# Side-chain swaps in a nanobody against a Streptomyces NucA/NucB domain protein

The target is a NucA/NucB deoxyribonuclease domain-containing protein from Streptomyces, and the sequence shown may be one domain of it.

Target sequence: MFVVDGSRTPKIAINDKSAIDAGHPFLLTAMRNSKDGYLNRELAGCGKSVWNGPQSCDEYPFASTFEGGIGAQTMGVPVAEQRTQFRDLGKFMSTNRMKRGDQFLVAVTNVRREHGIYIAG

Starting nanobody: EVQLVESGGGLVQPGRSLTLSCAASGFSISNYNVGWYRQAPGKQRELVAAIADWRIYRADSVKGRFTISRDNAKNSIYLQMNSLRPEDTALYYCAARTVQGTNSKVYWGQGTQVTVSS

Structure prediction before any mutation:
């Protein structure tokens, strides 16, 4: 299980939680191919520097999964969060010896919804 | 009203060809990332081919056999499928997505069935 922690990456956790609540899958399939991951990012509209300033384009489902790509939910997040997420997901896949086609669950912690608003941390 | 409508599916013998079409209405396809997905019963949906900006992608399983194209004048996307195999049997849908990040709109068609069987 890969855990996205709202106290660690709050904007990413909000995107991921809201995407799962909206019906995006939380059982994902690792691609283990960086070129295909970059393509998924481009298909989702995250491959260009169209994002303003210190923000990066976050995607759920993750670009490194078969479920990512054109249908992913996207949100602008701080670049620092994106770097943290990239390292965390990479470490998760390496530690668990994930291979192409292996599945993993996503859980989001430290995010709550109050009066239709998502709050992280 | 925004729609993507697929056509061109059918039952064909292995080794034959089909051309799928996806007609867009209510928006101009020229500024969108576009793709064809397929889903067989009991399996996950998979990306078959896509056009992102100037870049074309095809899944390894269809490389050399399938070709995606876009005709902006006809507001349509095509999938040319050659040398069809039984494992290509699936419901095929087109999808389109705006390239503006935070204001993205994603549209899906309802799909067209392709069945490859002796």
């Amino acid at each position: 299980m890969f855990v996205v922690d709202g106290s660690r990456t709050p904007k990413i956790a909000i995107n991921d939680k809201s995407a799962i609540d909206a019906g995006h899958p939380f059982l994902l399939t690792a691609m283990r191919n960086s070129k295909d991951g970059y393509l998924n990012r481009e298909l989702a509209g995250c491959g260009k520097s169209v994002w303003n300033g210190p923000q990066s384009c976050d995607e759920y489902p993750f670009a490194s999964t078969f479920e990512g790509g054109i249908g992913a939910q996207t949100m602008g997040v701080p670049v620092a969060e994106q770097r943290t997420q990239f390292r965390d997901l990479g470490k998760f896949m390496s530690t668990n010896r994930m291979k192409r086609g292996d599945q993993f669950l996503v859980a989001v912690t430290n995010v709550r919804r109050e009066h239709g608003i998502y709050i992280a941390g | 009203e925004v729609q993507l409508v697929e056509s061109g599916g059918g039952l064909v013998q292995p080794g034959r060809s089909l051309t799928l079409s996806c007609a867009a209405s209510g928006f101009s396809i020229s500024n969108y990332n576009v793709g064809w997905y397929r889903q067989a019963p009991g399996k996950q949906r998979e990306l078959v081919a896509a056009i992102a900006d100037w870049r074309i992608y095809r899944a390894d399983s269809v490389k050399g056999r399938f070709t995606i194209s876009r005709d902006n004048a006809k507001n349509s996307i095509y999938l040319q499928m050659n040398s069809l195999r039984p494992e290509d049997t699936a419901l095929y849908y087109c999808a389109a997505r705006t390239v503006q990040g935070t204001n993205s709109k994603v549209y899906w068609g309802q799909g067209t069935q392709v069945t490859v069987s002796s």

The site centres on a target helix bearing Leu39, Glu42, Leu43 and Ala44 and a loop running through Phe66 to Ala72, with Val50 and Trp51 in another loop. The nanobody meets it with all three complementarity-determining regions (CDRs) and part of its framework. Numbering is sequential along each chain and follows no antibody scheme.

Nothing here is measured in a laboratory: structures and outcomes alike are computed predictions. Each mutant is built from and compared with the best design so far, called the parent sequence.

## Arginine in place of Tyr57

Predicted engagement of the target intensifies with arginine in place of Tyr57. The tyrosine, in CDR2, only rests against target Leu39. Arginine keeps that contact, adds packing against target Asn40 and Phe66, and hydrogen bonds to Asn40 and the backbone of Phe66 and Gly68. Its length and several donor groups probably let it bridge helix and loop.

Elsewhere, binder Arg55 gains contact with target Leu39 and binder Asp60 forms a salt bridge with target Arg100, while framework Tyr37 and Gln44 let go of target Ile70 and Thr29. This mutant becomes the parent sequence.

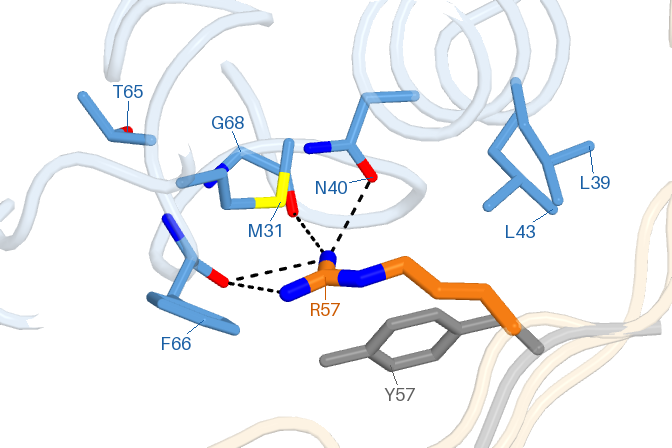
Arginine (orange) in place of Tyr57 (gray) is shown near target Leu39, Asn40, Phe66 and Gly68 (blue), with the old binder laid onto the new pose. Here and below, any dashes link polar atoms that lie close in one sampled model; the description keeps to bonds found in a majority of the models.

## Tyrosine in place of Arg97

Against the parent sequence, tyrosine in place of Arg97 sharply lowers predicted affinity. This CDR3 arginine hydrogen bonds to target Thr74 and the backbone of Ala44, Ile70 and Ala72, while lying against Ala44 and Ile70. The mutant cannot be placed reliably on the target. A rigid ring with one hydroxyl presumably cannot reproduce that network, and Arg97 stays.

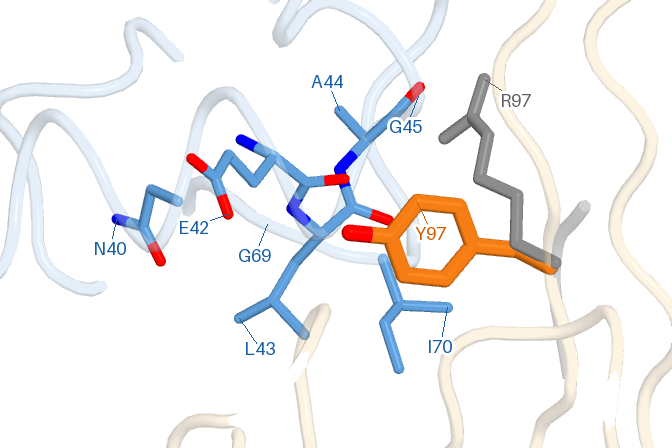
Tyrosine in place of Arg97 is overlaid on the parent pose near target Leu43, Ala44 and Ile70.

## Valine in place of Arg97

The computed effect on binding of valine in place of Arg97 is strongly unfavorable. Again no dependable pose emerges. Valine is short and its side chain forms no hydrogen bonds, so both swaps at this position suggest a need for arginine's reach and donor groups. The parent sequence is unchanged.

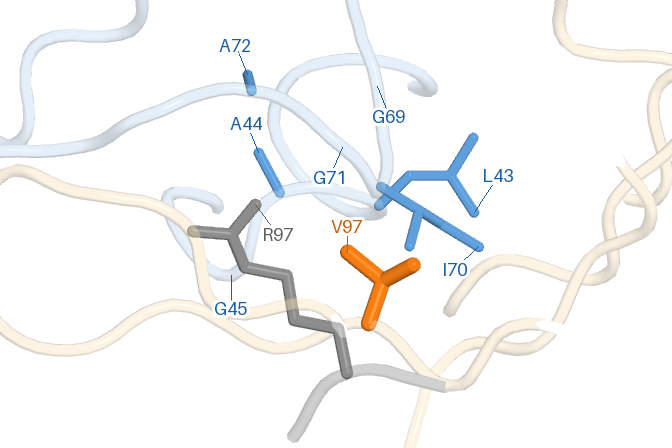
Valine in place of Arg97 is overlaid on the parent pose near target Ala44, Ile70 and Ala72.

## Glutamine in place of Arg55

Modelled engagement wanes with glutamine in place of Arg55. Both side chains reach from CDR2 to target Leu39, but neutral glutamine gives up the salt bridge to target Glu42. The lost charge pair is the likely cost, and arginine is retained.

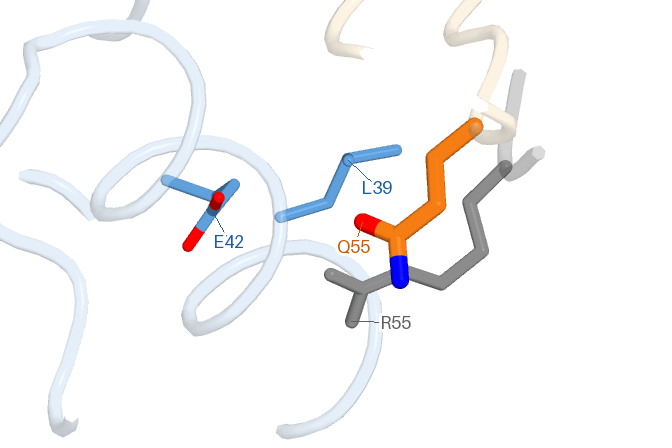
Glutamine in place of Arg55 is shown with target Leu39 and Glu42.

## Isoleucine in place of Ala50

Relative to the parent sequence, isoleucine in place of Ala50 greatly lowers expected affinity. The methyl group of this CDR2 alanine sits against target Leu43, and the mutant has no trustworthy pose. Although isoleucine is chemically a good partner for leucine, there seems to be no room for it. Ala50 stays.

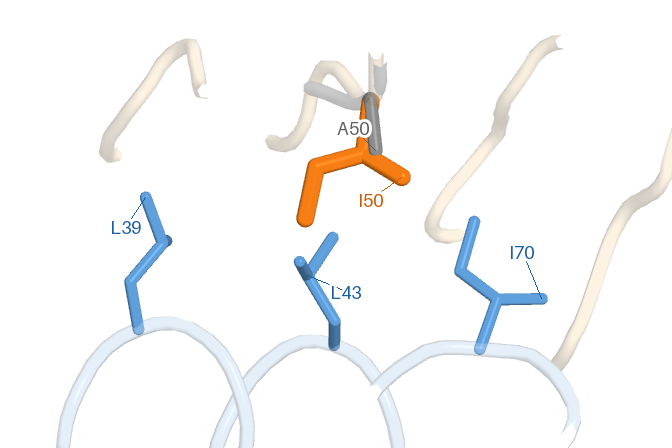
Isoleucine in place of Ala50 is overlaid on the parent pose near target Leu39, Leu43 and Ile70.

## Lysine in place of Thr102

Lysine in place of Thr102 has a favorable predicted effect on binding. In the parent sequence this CDR3 threonine contacts target Cys57, whereas lysine lies against target Val50 and Trp51. No salt bridge appears, so the benefit may come from lysine's long hydrocarbon stem covering two nonpolar residues. The swap is carried forward.

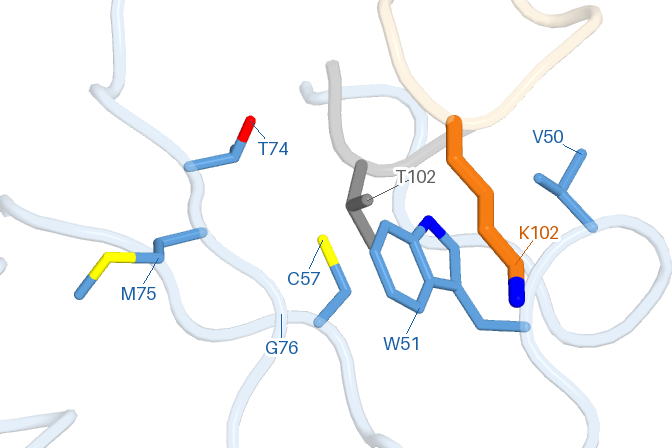
Lysine in place of Thr102 is shown with target Val50, Trp51 and Cys57.

## Glutamine in place of Lys102

Predicted engagement persists almost unchanged with glutamine in place of Lys102. Glutamine preserves the packing against target Val50 and Trp51 and adds a hydrogen bond to the Val50 backbone. This supports the idea that length matters more here than charge. With no clear gain, the parent sequence keeps lysine.

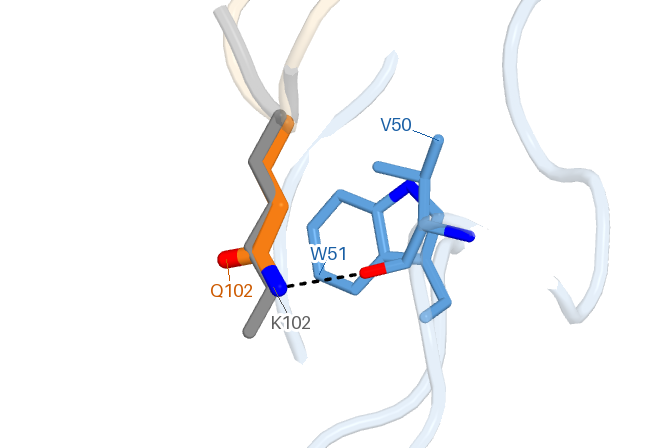
Glutamine in place of Lys102 is shown with target Val50 and Trp51.

## Methionine in place of Ala52, serine in place of Gly101

With the parent sequence as the baseline, methionine in place of Ala52 and serine in place of Gly101 together lower computed affinity steeply. Beforehand, Ala52 in CDR2 contacts target Leu43, and Gly101 in CDR3 grazes target Val50. The mutant adopts a different pose, with methionine against target His24 and Gly71 and serine against target Thr29. Crowding at the helix is plausible, but neither swap is tested alone. Both are dropped.

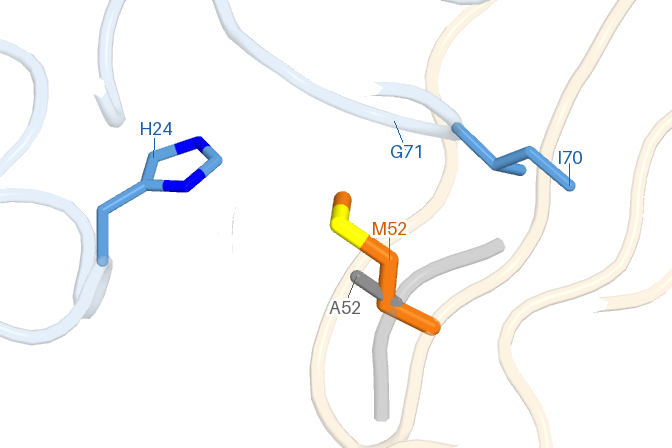
Methionine in place of Ala52 is shown near target His24, Ile70 and Gly71, with the old binder laid onto the new pose.

## Glutamine in place of Ile56, threonine in place of Arg57

The modelled effect on binding of glutamine in place of Ile56 with threonine in place of Arg57 is unfavorable. In CDR2, position 56 goes from brushing target Leu39 to having no consistent contact. Threonine only skims Leu39 and loses arginine's bonds to target Asn40, Phe66 and Gly68. The pose shifts, and binder Tyr37, Arg55 and Asp60 also lose contacts. Threonine may be too short, although the two swaps cannot be separated. Neither is kept.

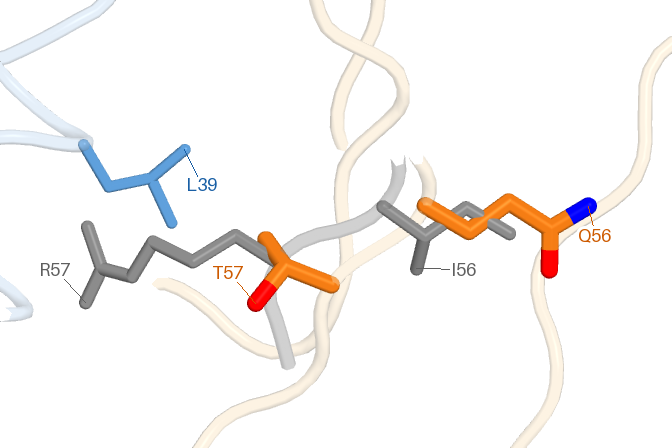
Glutamine in place of Ile56 and threonine in place of Arg57 are shown near target Leu39, with the old binder laid onto the new pose.

## Tyrosine in place of Ala52

Computed engagement weakens with tyrosine in place of Ala52. Where alanine touches only target Leu43, the ring also meets target Leu39 and Glu42 and hydrogen bonds to Glu42. Binder Gln44 gains a bond to the backbone of target Leu27 as well. These added contacts do not explain the decline, though bulk may carry a cost here. Alanine remains.

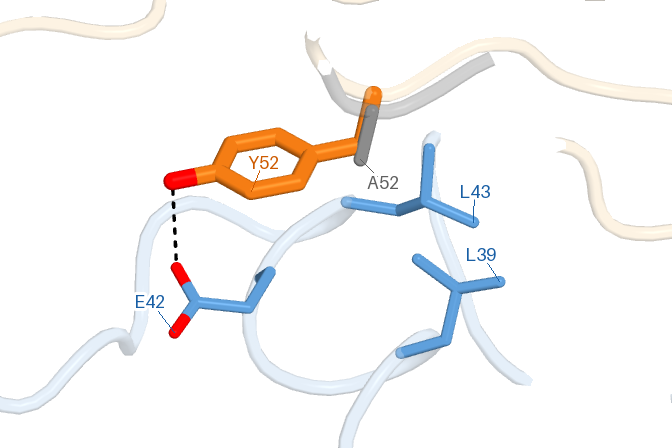
Tyrosine in place of Ala52 is shown with target Leu39, Glu42 and Leu43.

## Methionine in place of Ile51, glutamine in place of Arg57

Compared with the parent sequence, methionine in place of Ile51 with glutamine in place of Arg57 raises predicted affinity. Position 51 in CDR2 has only marginal contact with target Leu43 either way. Glutamine surrenders arginine's bonds to the target loop but keeps one to Asn40, adds one to the Asp36 backbone, and nestles against Asp36, Leu39 and Leu43. Its amide, both donor and acceptor, appears well suited to this helix.

Binder Asn33 also gains contact with target Ile70, and binder Gln44 bonds to the backbone of target Leu27. The credit belongs to the pair of swaps, and both enter the parent sequence.

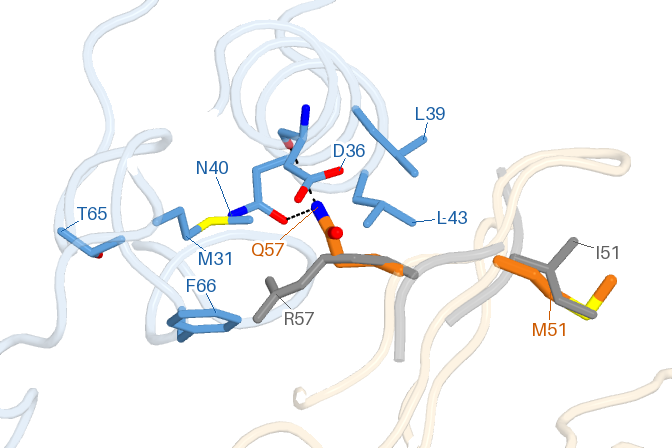
Methionine in place of Ile51 and glutamine in place of Arg57 are shown with target Asp36, Leu39, Asn40 and Leu43.

## Serine in place of Arg55

Serine in place of Arg55 has a strongly unfavorable effect on predicted binding. In the current parent sequence, arginine leans on target Leu39 without its earlier salt bridge. The mutant docks differently, with serine hydrogen bonding to target His24. Taken with the glutamine mutant, this suggests that both length and positive charge are useful at position 55. Arg55 stays.

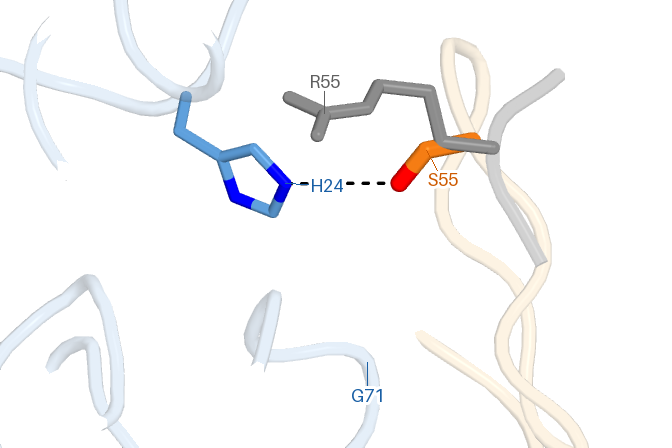
Serine in place of Arg55 is shown near target His24 and Gly71, with the old binder laid onto the new pose.

## Methionine in place of Ala50

Expected engagement falls steeply with methionine in place of Ala50. Alanine now fits against both target Leu43 and Ile70, while the mutant yields no reliable pose. Flexible methionine fares as badly as branched isoleucine, which points to size as the obstacle. The swap is discarded.

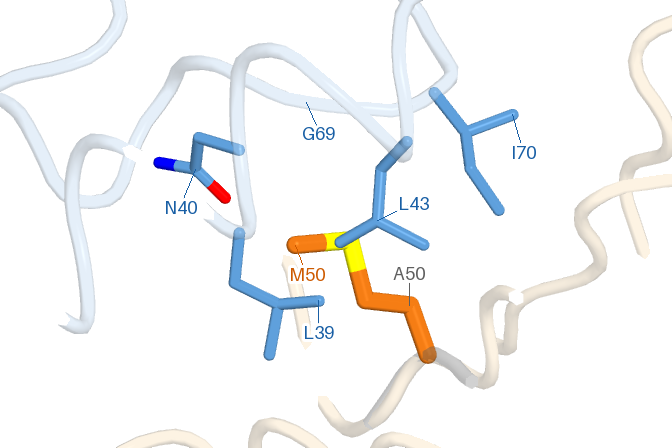
Methionine in place of Ala50 is overlaid on the parent pose near target Leu39, Leu43 and Ile70.

## Isoleucine in place of Val34

Isoleucine in place of Val34 keeps modelled affinity near that of the parent sequence. Either CDR1 side chain scarcely reaches target Ile70, so the extra carbon probably has little to act on. Binder Gln44 and Trp108 lose contacts with target Leu27 and Gly71, respectively, at no evident cost. Valine is retained.

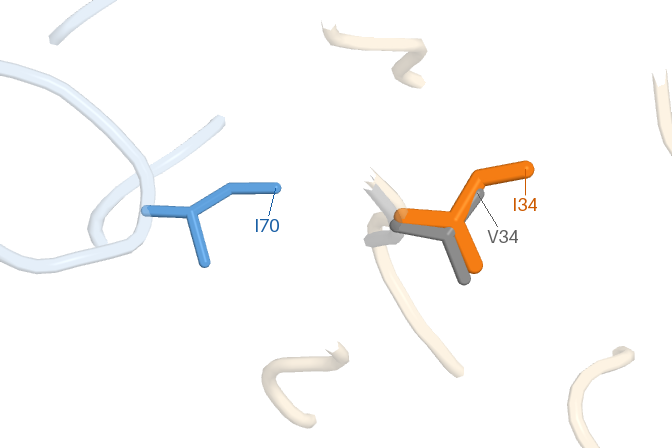
Isoleucine in place of Val34 is shown with target Ile70.

## Arginine in place of Asn33

The predicted effect on binding of arginine in place of Asn33 is highly unfavorable. This CDR1 asparagine hydrogen bonds to the backbone of target Glu42 and Leu43 and contacts Leu43 and Ile70. In the mutant's different pose, arginine bonds to the backbone of target Phe66 and Gly68 and lies against Glu67 and Ile70. It is probably too long for the short amide's place beside the helix, and Asn33 stays.

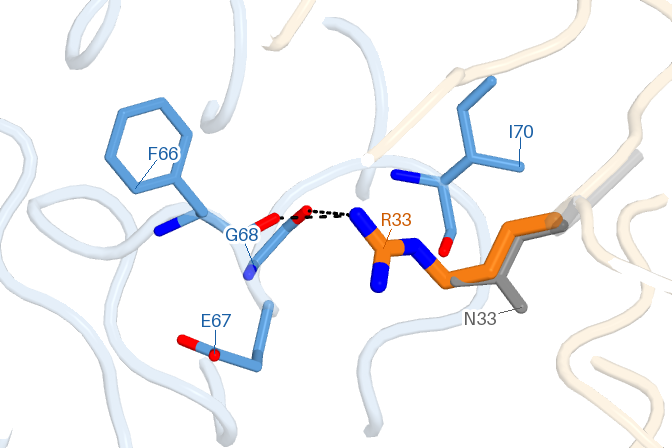
Arginine in place of Asn33 is shown near target Phe66, Glu67, Gly68 and Ile70, with the old binder laid onto the new pose.

## Serine in place of Val99, valine in place of Gly101

Modelled engagement strengthens with serine in place of Val99 and valine in place of Gly101. Both CDR3 positions remain peripheral: serine grazes target Glu42 and Gly45 in addition to Val50, and position 101 still brushes Gly45 and Val50. The clearer change is at binder Asn103, which now meets target Trp51 and hydrogen bonds to target Thr74, a partner that binder Arg97 loses. The pair may act by reshaping CDR3, though neither swap is isolated. Both are carried forward.

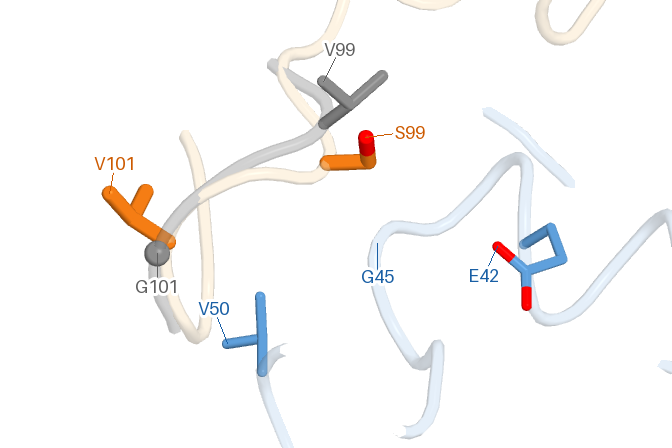
Serine in place of Val99 and valine in place of Gly101 are shown with target Glu42, Gly45 and Val50.

## Arginine in place of Asn33, proline in place of Lys102

Against the parent sequence, arginine in place of Asn33 with proline in place of Lys102 greatly lowers predicted affinity. Arginine again trades the target helix for the loop, bonding to the backbone of Phe66, Glu67 and Gly68. Position 102 leaves target Val50 and Trp51 for Phe66. The pose shifts, and binder Gln44, Arg55 and Gln57 lose contacts. Because the arginine swap is already damaging alone, proline's share is unknown. Neither is kept.

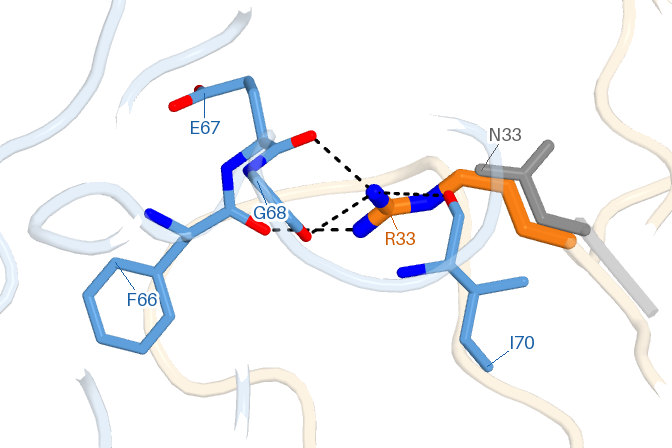
Arginine in place of Asn33 in this double mutant is shown near target Phe66, Glu67, Gly68 and Ile70, with the old binder laid onto the new pose.

## The resulting design and the target's preferences

The best design carries Met51, Gln57, Ser99, Val101 and Lys102. Its predicted binding is far better than that of the starting nanobody, and its interface is modelled with confidence.

Final sequence: EVQLVESGGGLVQPGRSLTLSCAASGFSISNYNVGWYRQAPGKQRELVAAMADWRIQRADSVKGRFTISRDNAKNSIYLQMNSLRPEDTALYYCAARTSQVKNSKVYWGQGTQVTVSS

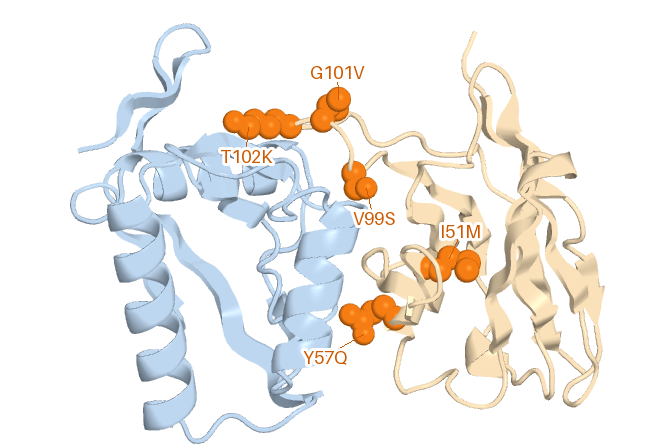
The whole final complex shows the target in pale blue and the binder in pale orange, with side chains that differ from the start as orange spheres.

The predictions favor a binder that surrounds target Leu43 and Ile70 and hydrogen bonds to the backbone nearby. On the binder, this calls for a short amide at position 33, arginine at 97, and small alanines at 50 and 52. Along the target helix, they favor arginine at binder position 55 and a long polar side chain at 57 that can reach target Asn40. Over target Val50 and Trp51, lysine or glutamine serves at binder position 102, with Ser99 and Val101 favored as a pair.

They disfavor added bulk at binder positions 33, 50 and 52, even where it creates new contacts, and shorter or uncharged replacements for the arginines at 55 and 97.